# Refining a minibinder against a thioredoxin-like protein

The target is a thioredoxin-like fold domain-containing protein from a Gammaproteobacteria bacterium.

Target sequence: MVKRRKWKTPMAAAGLALWLVLGRASALPQALDLAAEAAQARRDCVPLLLEFATTSCEWCQLLEREVLDPTRRNPDYRSRAHMRKLLLDGDRMLRDFDGSLTAPQHLAARYRVELTPTVLFLDTEGQELAERLVGVGLLDFYGAYLDRSLEQAAKALRETGRCAAAGPVSSGPAGADAPPAAGAD

Starting binder sequence: MSERERRYRRLLRLLVQQFDQFERAEGRPPTLEEARQLMKQIDPDGPEYDLEEVYRRVMALRRA

This is the structural model for those sequences.
Amino acid sequence: MVKRRKWKTPMAAAGLALWLVLGRASALPQALDLAAEAAQARRDCVPLLLEFATTSCEWCQLLEREVLDPTRRNPDYRSRAHMRKLLLDGDRMLRDFDGSLTAPQHLAARYRVELTPTVLFLDTEGQELAERLVGVGLLDFYGAYLDRSLEQAAKALRETGRCAAAGPVSSGPAGADAPPAAGAD
Amino acid sequence: MSERERRYRRLLRLLVQQFDQFERAEGRPPTLEEARQLMKQIDPDGPEYDLEEVYRRVMALRRA
């Protein structure tokens, strides 16, 4: 029988309530220009982590609160991904990876996103670098799913040379693929 | 194909993905109770499915 964890440390409480009221400036930012977000991720040589969500999705809110927001604030993870969300129930057009305007629903259809939340790990052209995470699954295991996919994505970036850190290098030999962000379209 | 059939096929497809995701992390498939939680996440307002039948079909699809 595993003993109960004893990390329930009582915090000296007074300050915590006050900063919670002051807010959530660190909430996962919404992406409206995927080409710009991908360009920033390329400059930092990290994947673009893109959460597909809706404003009323309770599972999205749970995942963001319990995992994604703390992960983005964590210095050890901040250097591992450029993290953004995309709202499927918004009425705003998005700038696609190729610079053209698209509706959020068309982007979701292109990636075959059928459940929110879904998290993709993308390169600068919108190609998936690692296994996507579909739904929350079982929340207690999500951190392990995330770490696994981030490591796969980082490996793929190193192997393909699709990083800005390889700037003056000849990254992109004759076989350098530039599959379109749309893929099929 | 009817809308009910389309909804059911979507459920199976998404469960296959979630079972694969879970097994790659945990080294085992989800239990029946874990699968029930995944089904409610995927289709919270859907009809009441036969959990054991859905589970068997998902496992069969994963072997194919």

All structures here are computer models, and the effects on binding are estimates that no experiment has tested.

## Round 1

Changing the binder's Glu34 to Gln and Gln37 to Glu is predicted to be helpful. Both sit on the second helix, against target Leu138. Gln34 keeps that packing, while Glu37 only grazes the leucine. The pair effectively moves a negative charge one turn along the helix, but the contacts offer no clear reason for the gain. Both replacements carry forward.

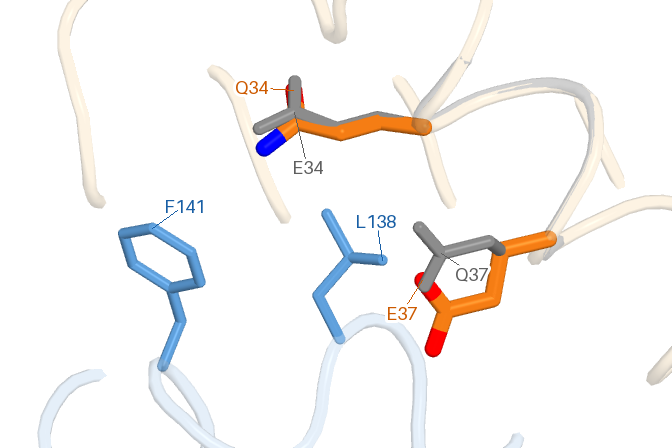
Glu34 to Gln and Gln37 to Glu near target Leu138 and Phe141, with the old binder overlaid on the new pose, old side chains in gray, new ones in orange and target residues in blue. Throughout, dashed lines are the polar contacts of just the one model drawn; the text counts only contacts that most of the models share.

## Round 2

With Gln18 to Phe and Arg24 to Trp, both on the binder's first helix, predicted binding is weaker. Phe18 lies against target Leu115, Val134, Gly135 and Gly137, but cannot make the glutamine's hydrogen bond to the Val134 backbone. Trp24 packs against target Ala144, Tyr145 and Arg148, giving up the arginine's salt bridge to Glu131. The added packing may not repay the lost polar interactions, and neither replacement is kept.

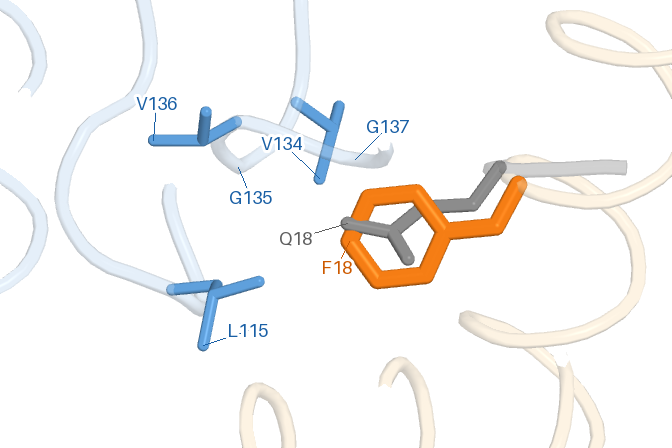
Gln18 to Phe, with target Leu115 and Val134 through Gly137.

## Round 3

Glu26 to Met and Leu38 to Met together bring a predicted gain. Met26, on the first helix, rests on target Phe141 as the glutamate did, and Met38, on the second, keeps the leucine's contacts with target Gly137 and Leu138. Binder Phe22 now also reaches target Tyr145, and binder Ala25 meets target Ala144. Flexible, uncharged methionines plausibly suit this nonpolar surface, though their separate contributions are unknown. Both join the best design so far.

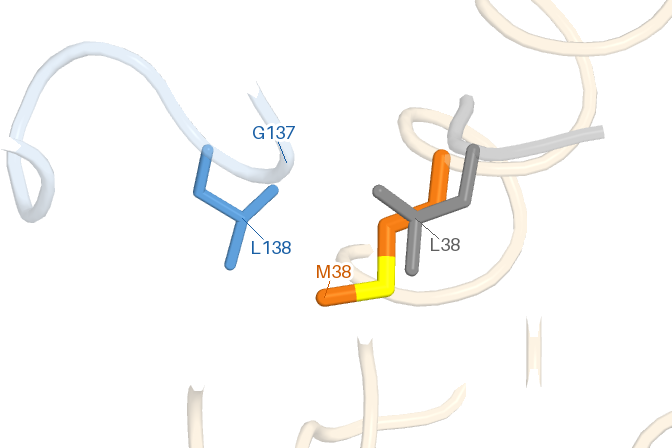
Leu38 to Met beside target Gly137 and Leu138.

## Round 4

The next variant, Leu14 to Phe with Phe22 to Ala on the first helix, ranks far worse. Phe14 still meets target Leu115, but the small Ala22 touches only target Phe141 and Tyr145, leaving Leu138, which binder Pro30 now contacts. Binder Arg10 and Arg13 lose their hold on target Glu114, and binder Gln17 leaves target Val134. Adding bulk at one site while removing it at another may shift the helix. The variant is dropped.

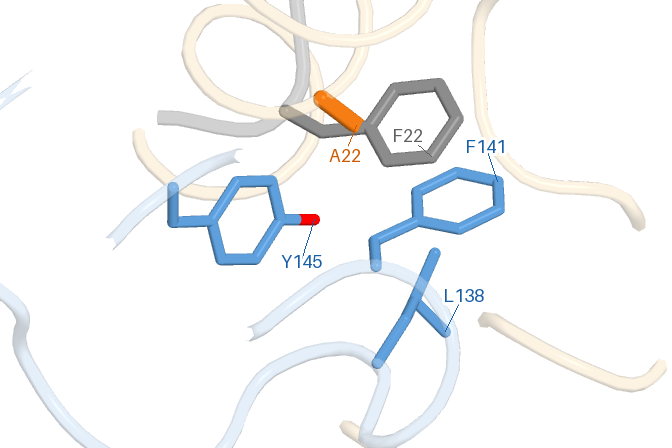
Phe22 to Ala among target Leu138, Phe141 and Tyr145.

## Round 5

Replacing the first helix's Arg10 with Glu and Arg24 with Ala is predicted to be harmful. Arg10 donates a hydrogen bond to the backbone of target Glu114, whereas Glu10 finds no lasting partner. Ala24 still touches target Arg148 but loses both packing and the salt bridge with Glu131. Each arginine faces a target glutamate, so positive charge probably suits these sites. Both arginines stay.

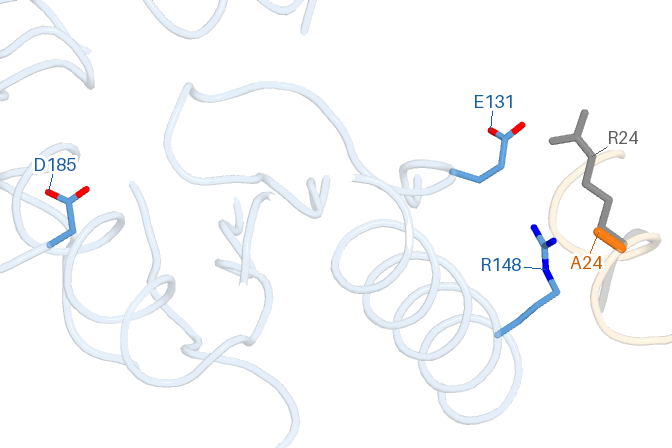
Arg24 to Ala, with target Glu131, Arg148 and Asp185.

## Round 6

The calculation favors Leu14 to Ile combined with Asp43 to Pro. Ile14 packs against target Leu115, as the leucine did. In the loop after the second helix, Asp43 has no steady partner, and Pro43 just brushes that same target leucine. Binder Ala25 loses its packing on target Ala144, and binder Gln41 its packing on target Val136, so the contacts do not explain the gain. Proline may stiffen the loop. This becomes the best design so far.

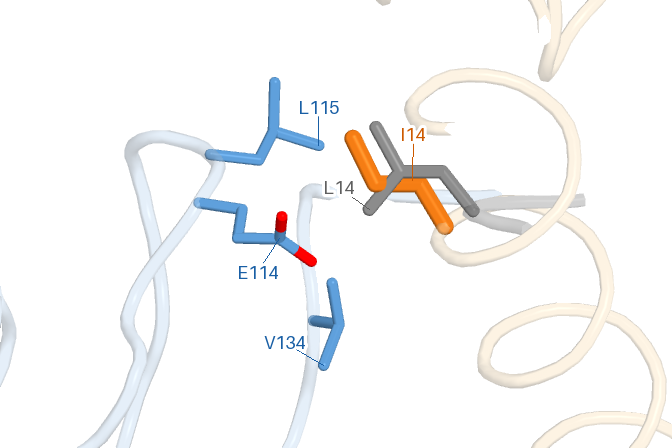
Leu14 to Ile near target Glu114, Leu115 and Val134.

## Round 7

Ile14 to Tyr and Gln21 to Trp, both on the first helix, produce a large predicted loss. Tyr14 extends beyond target Leu115 to Val134 and hydrogen bonds to the Gly137 backbone. Trp21 retains packing on target Leu133 and Tyr145, adds Arg132 and hydrogen bonds to Glu131, but lacks the glutamine's bond to the Val134 backbone. Binder Arg10 also loses its bond to target Glu114. Despite their new contacts, the large rings may disturb how the helix sits, and neither is kept.

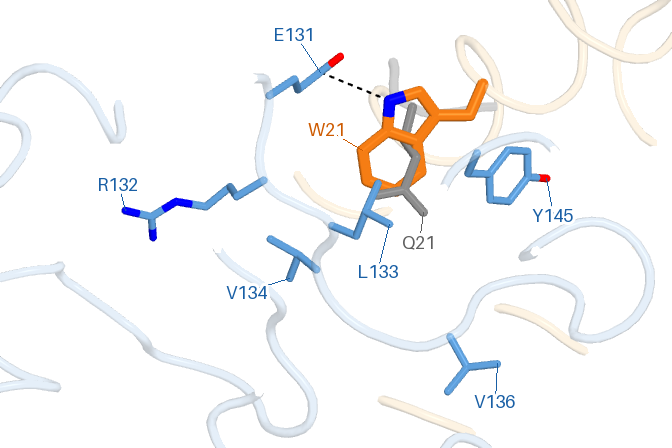
Gln21 to Trp, with target Glu131 through Val134, Val136 and Tyr145.

## Round 8

Predicted binding weakens with Arg24 to Tyr and Gln41 to Met. Tyr24 packs on target Arg148 and hydrogen bonds to it through its own backbone, but the Glu131 salt bridge is gone. On the second helix, Met41 stays against target Trp59 and picks up Val136, while losing the glutamine's hydrogen bond to the Gly137 backbone. Either missing polar link could account for the result. The best design so far is unchanged.

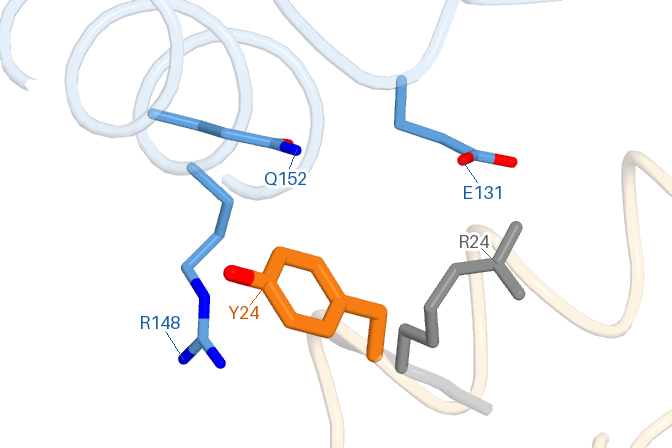
Arg24 to Tyr near target Glu131, Arg148 and Gln152.

## Round 9

Phe22 to Ile, paired with Glu37 to Lys, is disfavored by the calculation. Ile22 preserves packing on target Leu138 and Tyr145 but no longer reaches Phe141. Glu37 lies against target Leu138 in the best design so far, whereas Lys37 makes no stable contact. As alanine also suggested, a smaller side chain at 22 seems unable to span the whole hydrophobic patch, although the charge reversal may contribute. Both replacements are set aside.

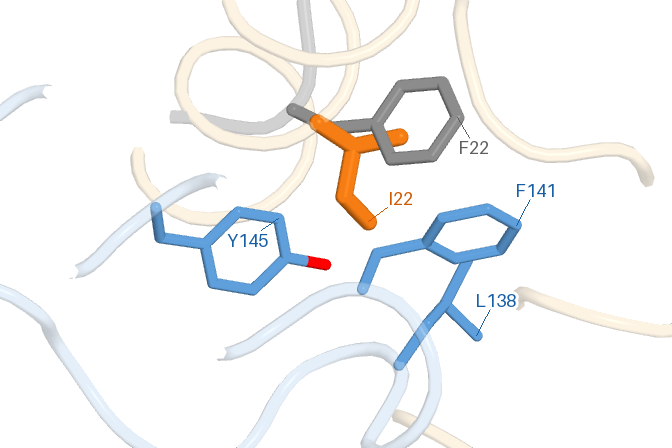
Phe22 to Ile among target Leu138, Phe141 and Tyr145.

## Round 10

On the second helix, Met38 to Thr and Gln41 to Tyr are predicted to be very harmful. Thr38 still touches target Gly137 and Leu138, but is shorter, more polar and less suited to a helix. Tyr41 packs against target Trp59, Leu62 and Val136 without the hydrogen bond to the Gly137 backbone. Once again, nonpolar contact at 41 may be a poor substitute for that bond. The pair is not retained.

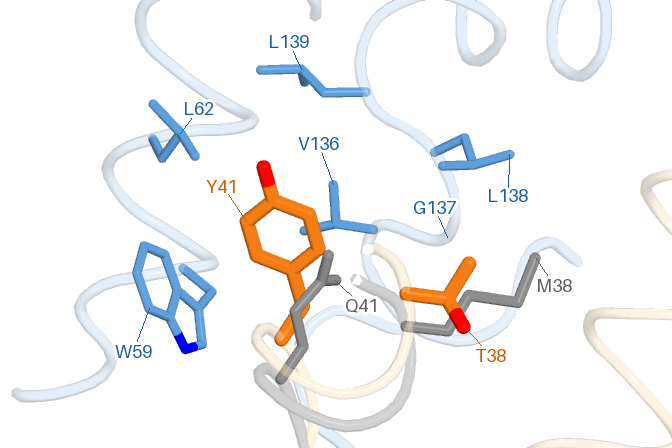
Gln41 to Tyr and Met38 to Thr, with target Trp59, Leu62 and Val136 through Leu139.

## Round 11

A design carrying Gln18 to Val and Pro43 to Trp ranks much worse. Val18 touches target Val134, but its side chain cannot hydrogen bond to the backbone there, and neighboring binder Gln17 loses its packing on that valine. In the loop, Trp43 gives up the proline's faint contact with target Leu115 and finds no replacement. Valine and phenylalanine at 18 both forfeit the same bond, a likely shared cost. Neither change carries forward.

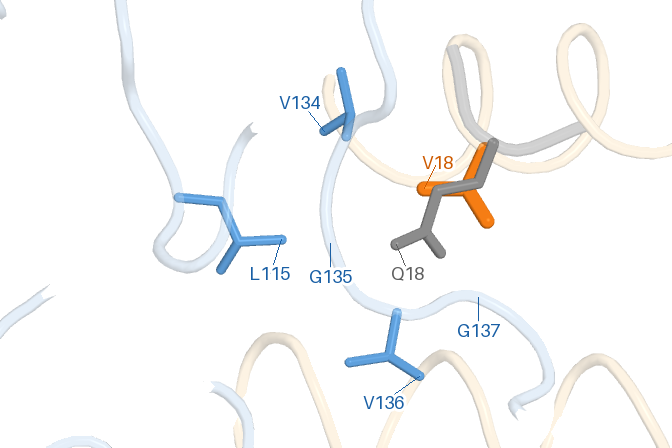
Gln18 to Val, with target Leu115 and Val134 through Gly137.

## Round 12

Gln21 to Ala together with Gln41 to Ile makes predicted binding far weaker. The model cannot place this binder reliably, so its new contacts are unknown. The glutamines, one on each helix, hydrogen bond to the target backbone at Val134 and Gly137, respectively, and neither new side chain can do so. Removing both may leave the binder without anchors on this loop. The glutamines remain.

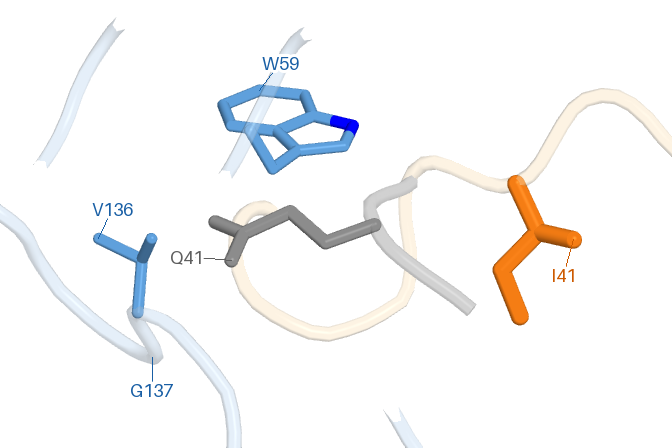
Gln41 to Ile, with the variant laid onto the earlier design's pose near target Trp59, Val136 and Gly137.

## Round 13

Combining Glu37 to Lys with Ile42 to Leu gives a predicted loss. This time Lys37 keeps the packing on target Leu138. In the loop, Leu42 settles against target Leu115, which the isoleucine only skims, and the backbone of binder Gln41 gains a hydrogen bond to target Trp59. These contacts do not account for the loss. Lysine at 37 is common to this round and round 9, making it a suspect, though it is never tested alone. The variant is discarded.

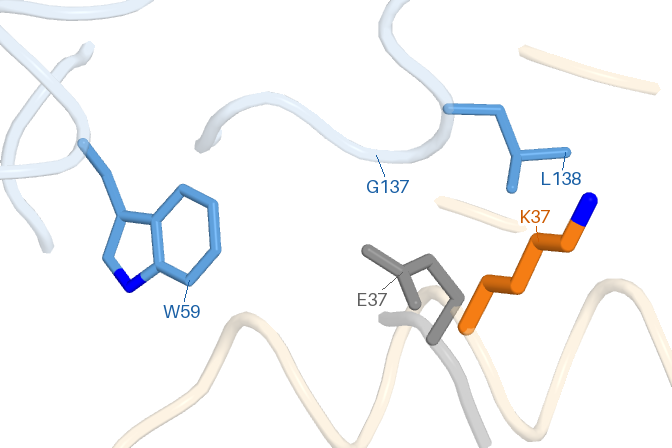
Glu37 to Lys, with target Trp59, Gly137 and Leu138.

## Round 14

Gln17 to Glu on the first helix and Gln34 back to Glu on the second are strongly disfavored by the calculation. Glu17 still packs on target Val134 and Glu34 on target Leu138, while binder Gln41 gains a hydrogen bond to the target's Val136 backbone. No lost contact explains the outcome. Charged groups are costly to shield from water, so carboxylates may fit these particular nonpolar sites poorly. Both positions stay glutamine.

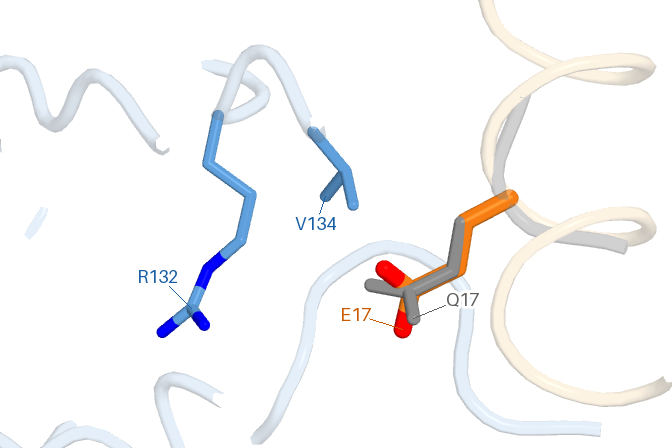
Gln17 to Glu near target Arg132 and Val134.

## Round 15

With Gln17 to Met and Arg24 to Trp, the binder ranks worse. Met17 preserves the contact with target Val134. Trp24 spreads over target Glu131, Arg148, Ser149 and Gln152, and its backbone hydrogen bonds to Arg148. It removes the like-charge pairing with Arg148, but also the salt bridge to Glu131. Every replacement at 24 loses this bridge, suggesting that it outweighs the nearby repulsion. Neither replacement is adopted.

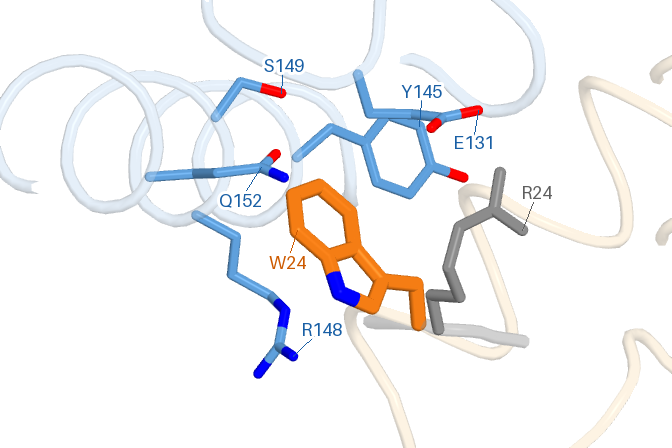
Arg24 to Trp, with target Glu131, Tyr145, Arg148, Ser149 and Gln152.

## Round 16

Arg10 to Tyr plus Gln34 to Leu is predicted to be harmful. Tyr10 maintains the hydrogen bond to the backbone of target Glu114 and adds packing there. Leu34 stays on target Leu138, though binder Glu37 loses touch with it. With so much preserved, the cause is unclear, but losing a positive charge near Glu114 could matter. The best design so far stands.

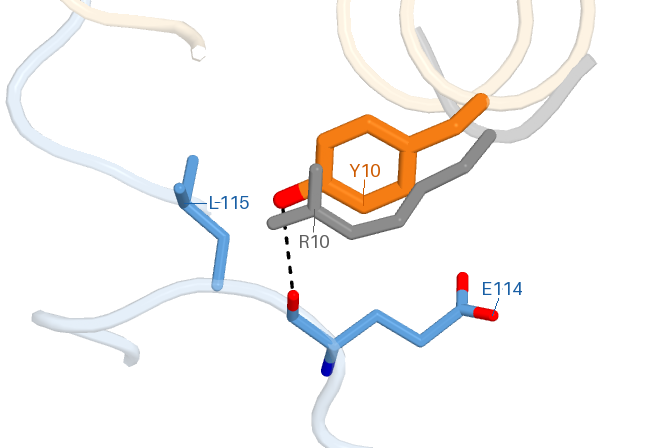
Arg10 to Tyr beside target Glu114 and Leu115.

## Round 17

A large predicted loss follows Arg13 to Lys and Glu37 to Ser. On the first helix, Lys13 retains the salt bridge with target Glu114, while on the second, the short Ser37 hardly reaches target Leu138. These modest differences do not explain so large a drop. Lysine may pair less well than arginine, and serine may weaken its helix. Both replacements are dropped.

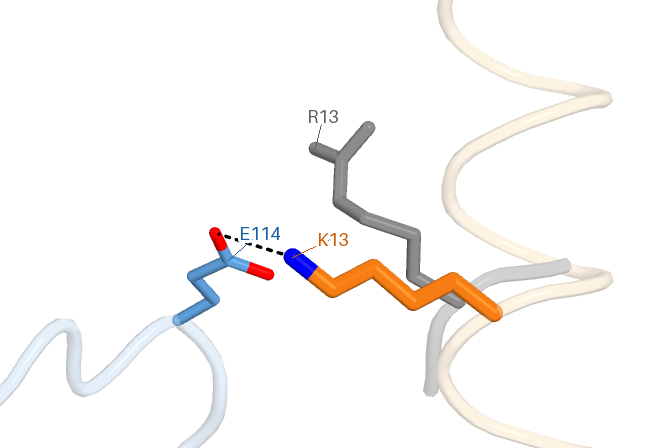
Arg13 to Lys beside target Glu114.

## Round 18

For Gln21 to Phe with Gln41 to Ala, predicted binding is much weaker. As in round 12, no trustworthy binding position emerges. The ring is now the larger change at 21 and the small side chain sits at 41, yet both again lack the amides that bond to the target backbone at Val134 and Gly137. This points toward hydrogen bonding, beyond size alone, as the requirement. The variant is not kept.

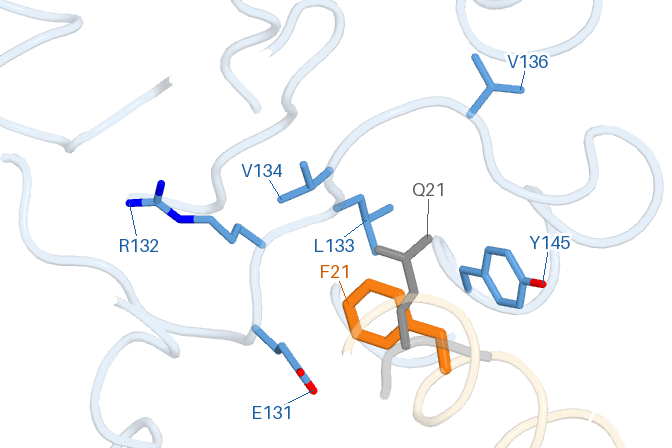
Gln21 to Phe, with target Glu131 through Val134, Val136 and Tyr145.

## What the predictions favor

The best design overall comes from round 6 and carries Leu14 to Ile, Glu26 to Met, Glu34 to Gln, Gln37 to Glu, Leu38 to Met and Asp43 to Pro. Its predicted binding is far stronger than the starting binder's, and its interface is modeled with confidence.

Final binder sequence: MSERERRYRRLLRILVQQFDQFERAMGRPPTLEQAREMMKQIPPDGPEYDLEEVYRRVMALRRA

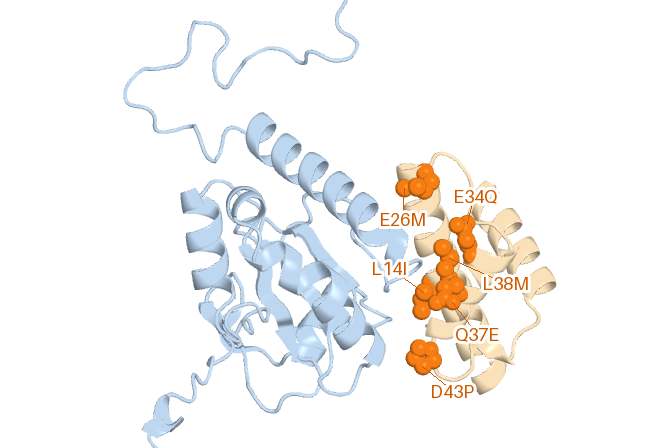
The final complex, with the target in pale blue, the binder in pale orange and side chains that differ from the start as orange spheres.

Because replacements come in pairs, preferences at single positions are inferences. The predictions favor glutamines at binder positions 18, 21 and 41, bonding to the backbone of the target loop from Val134 to Gly137. They also favor arginines at 10 and 13, facing target Glu114, and at 24, facing target Glu131.

For packing, they favor binder Phe22 across target Leu138, Phe141 and Tyr145, flanked by Met26 on Phe141 and Met38 on Gly137 and Leu138. Binder Ile14 suits target Leu115, with Pro43 in the nearby binder loop. Neutral glutamines at 17 and 34 and glutamate at 37 complete the preferred surface.

The calculations argue against aromatic rings at binder positions 14 and 24, smaller side chains at 22, glutamates at 17 and 34 together, and lysine or serine at 37. Above all, they disfavor trading the hydrogen bonds to the target's backbone for extra hydrophobic contact.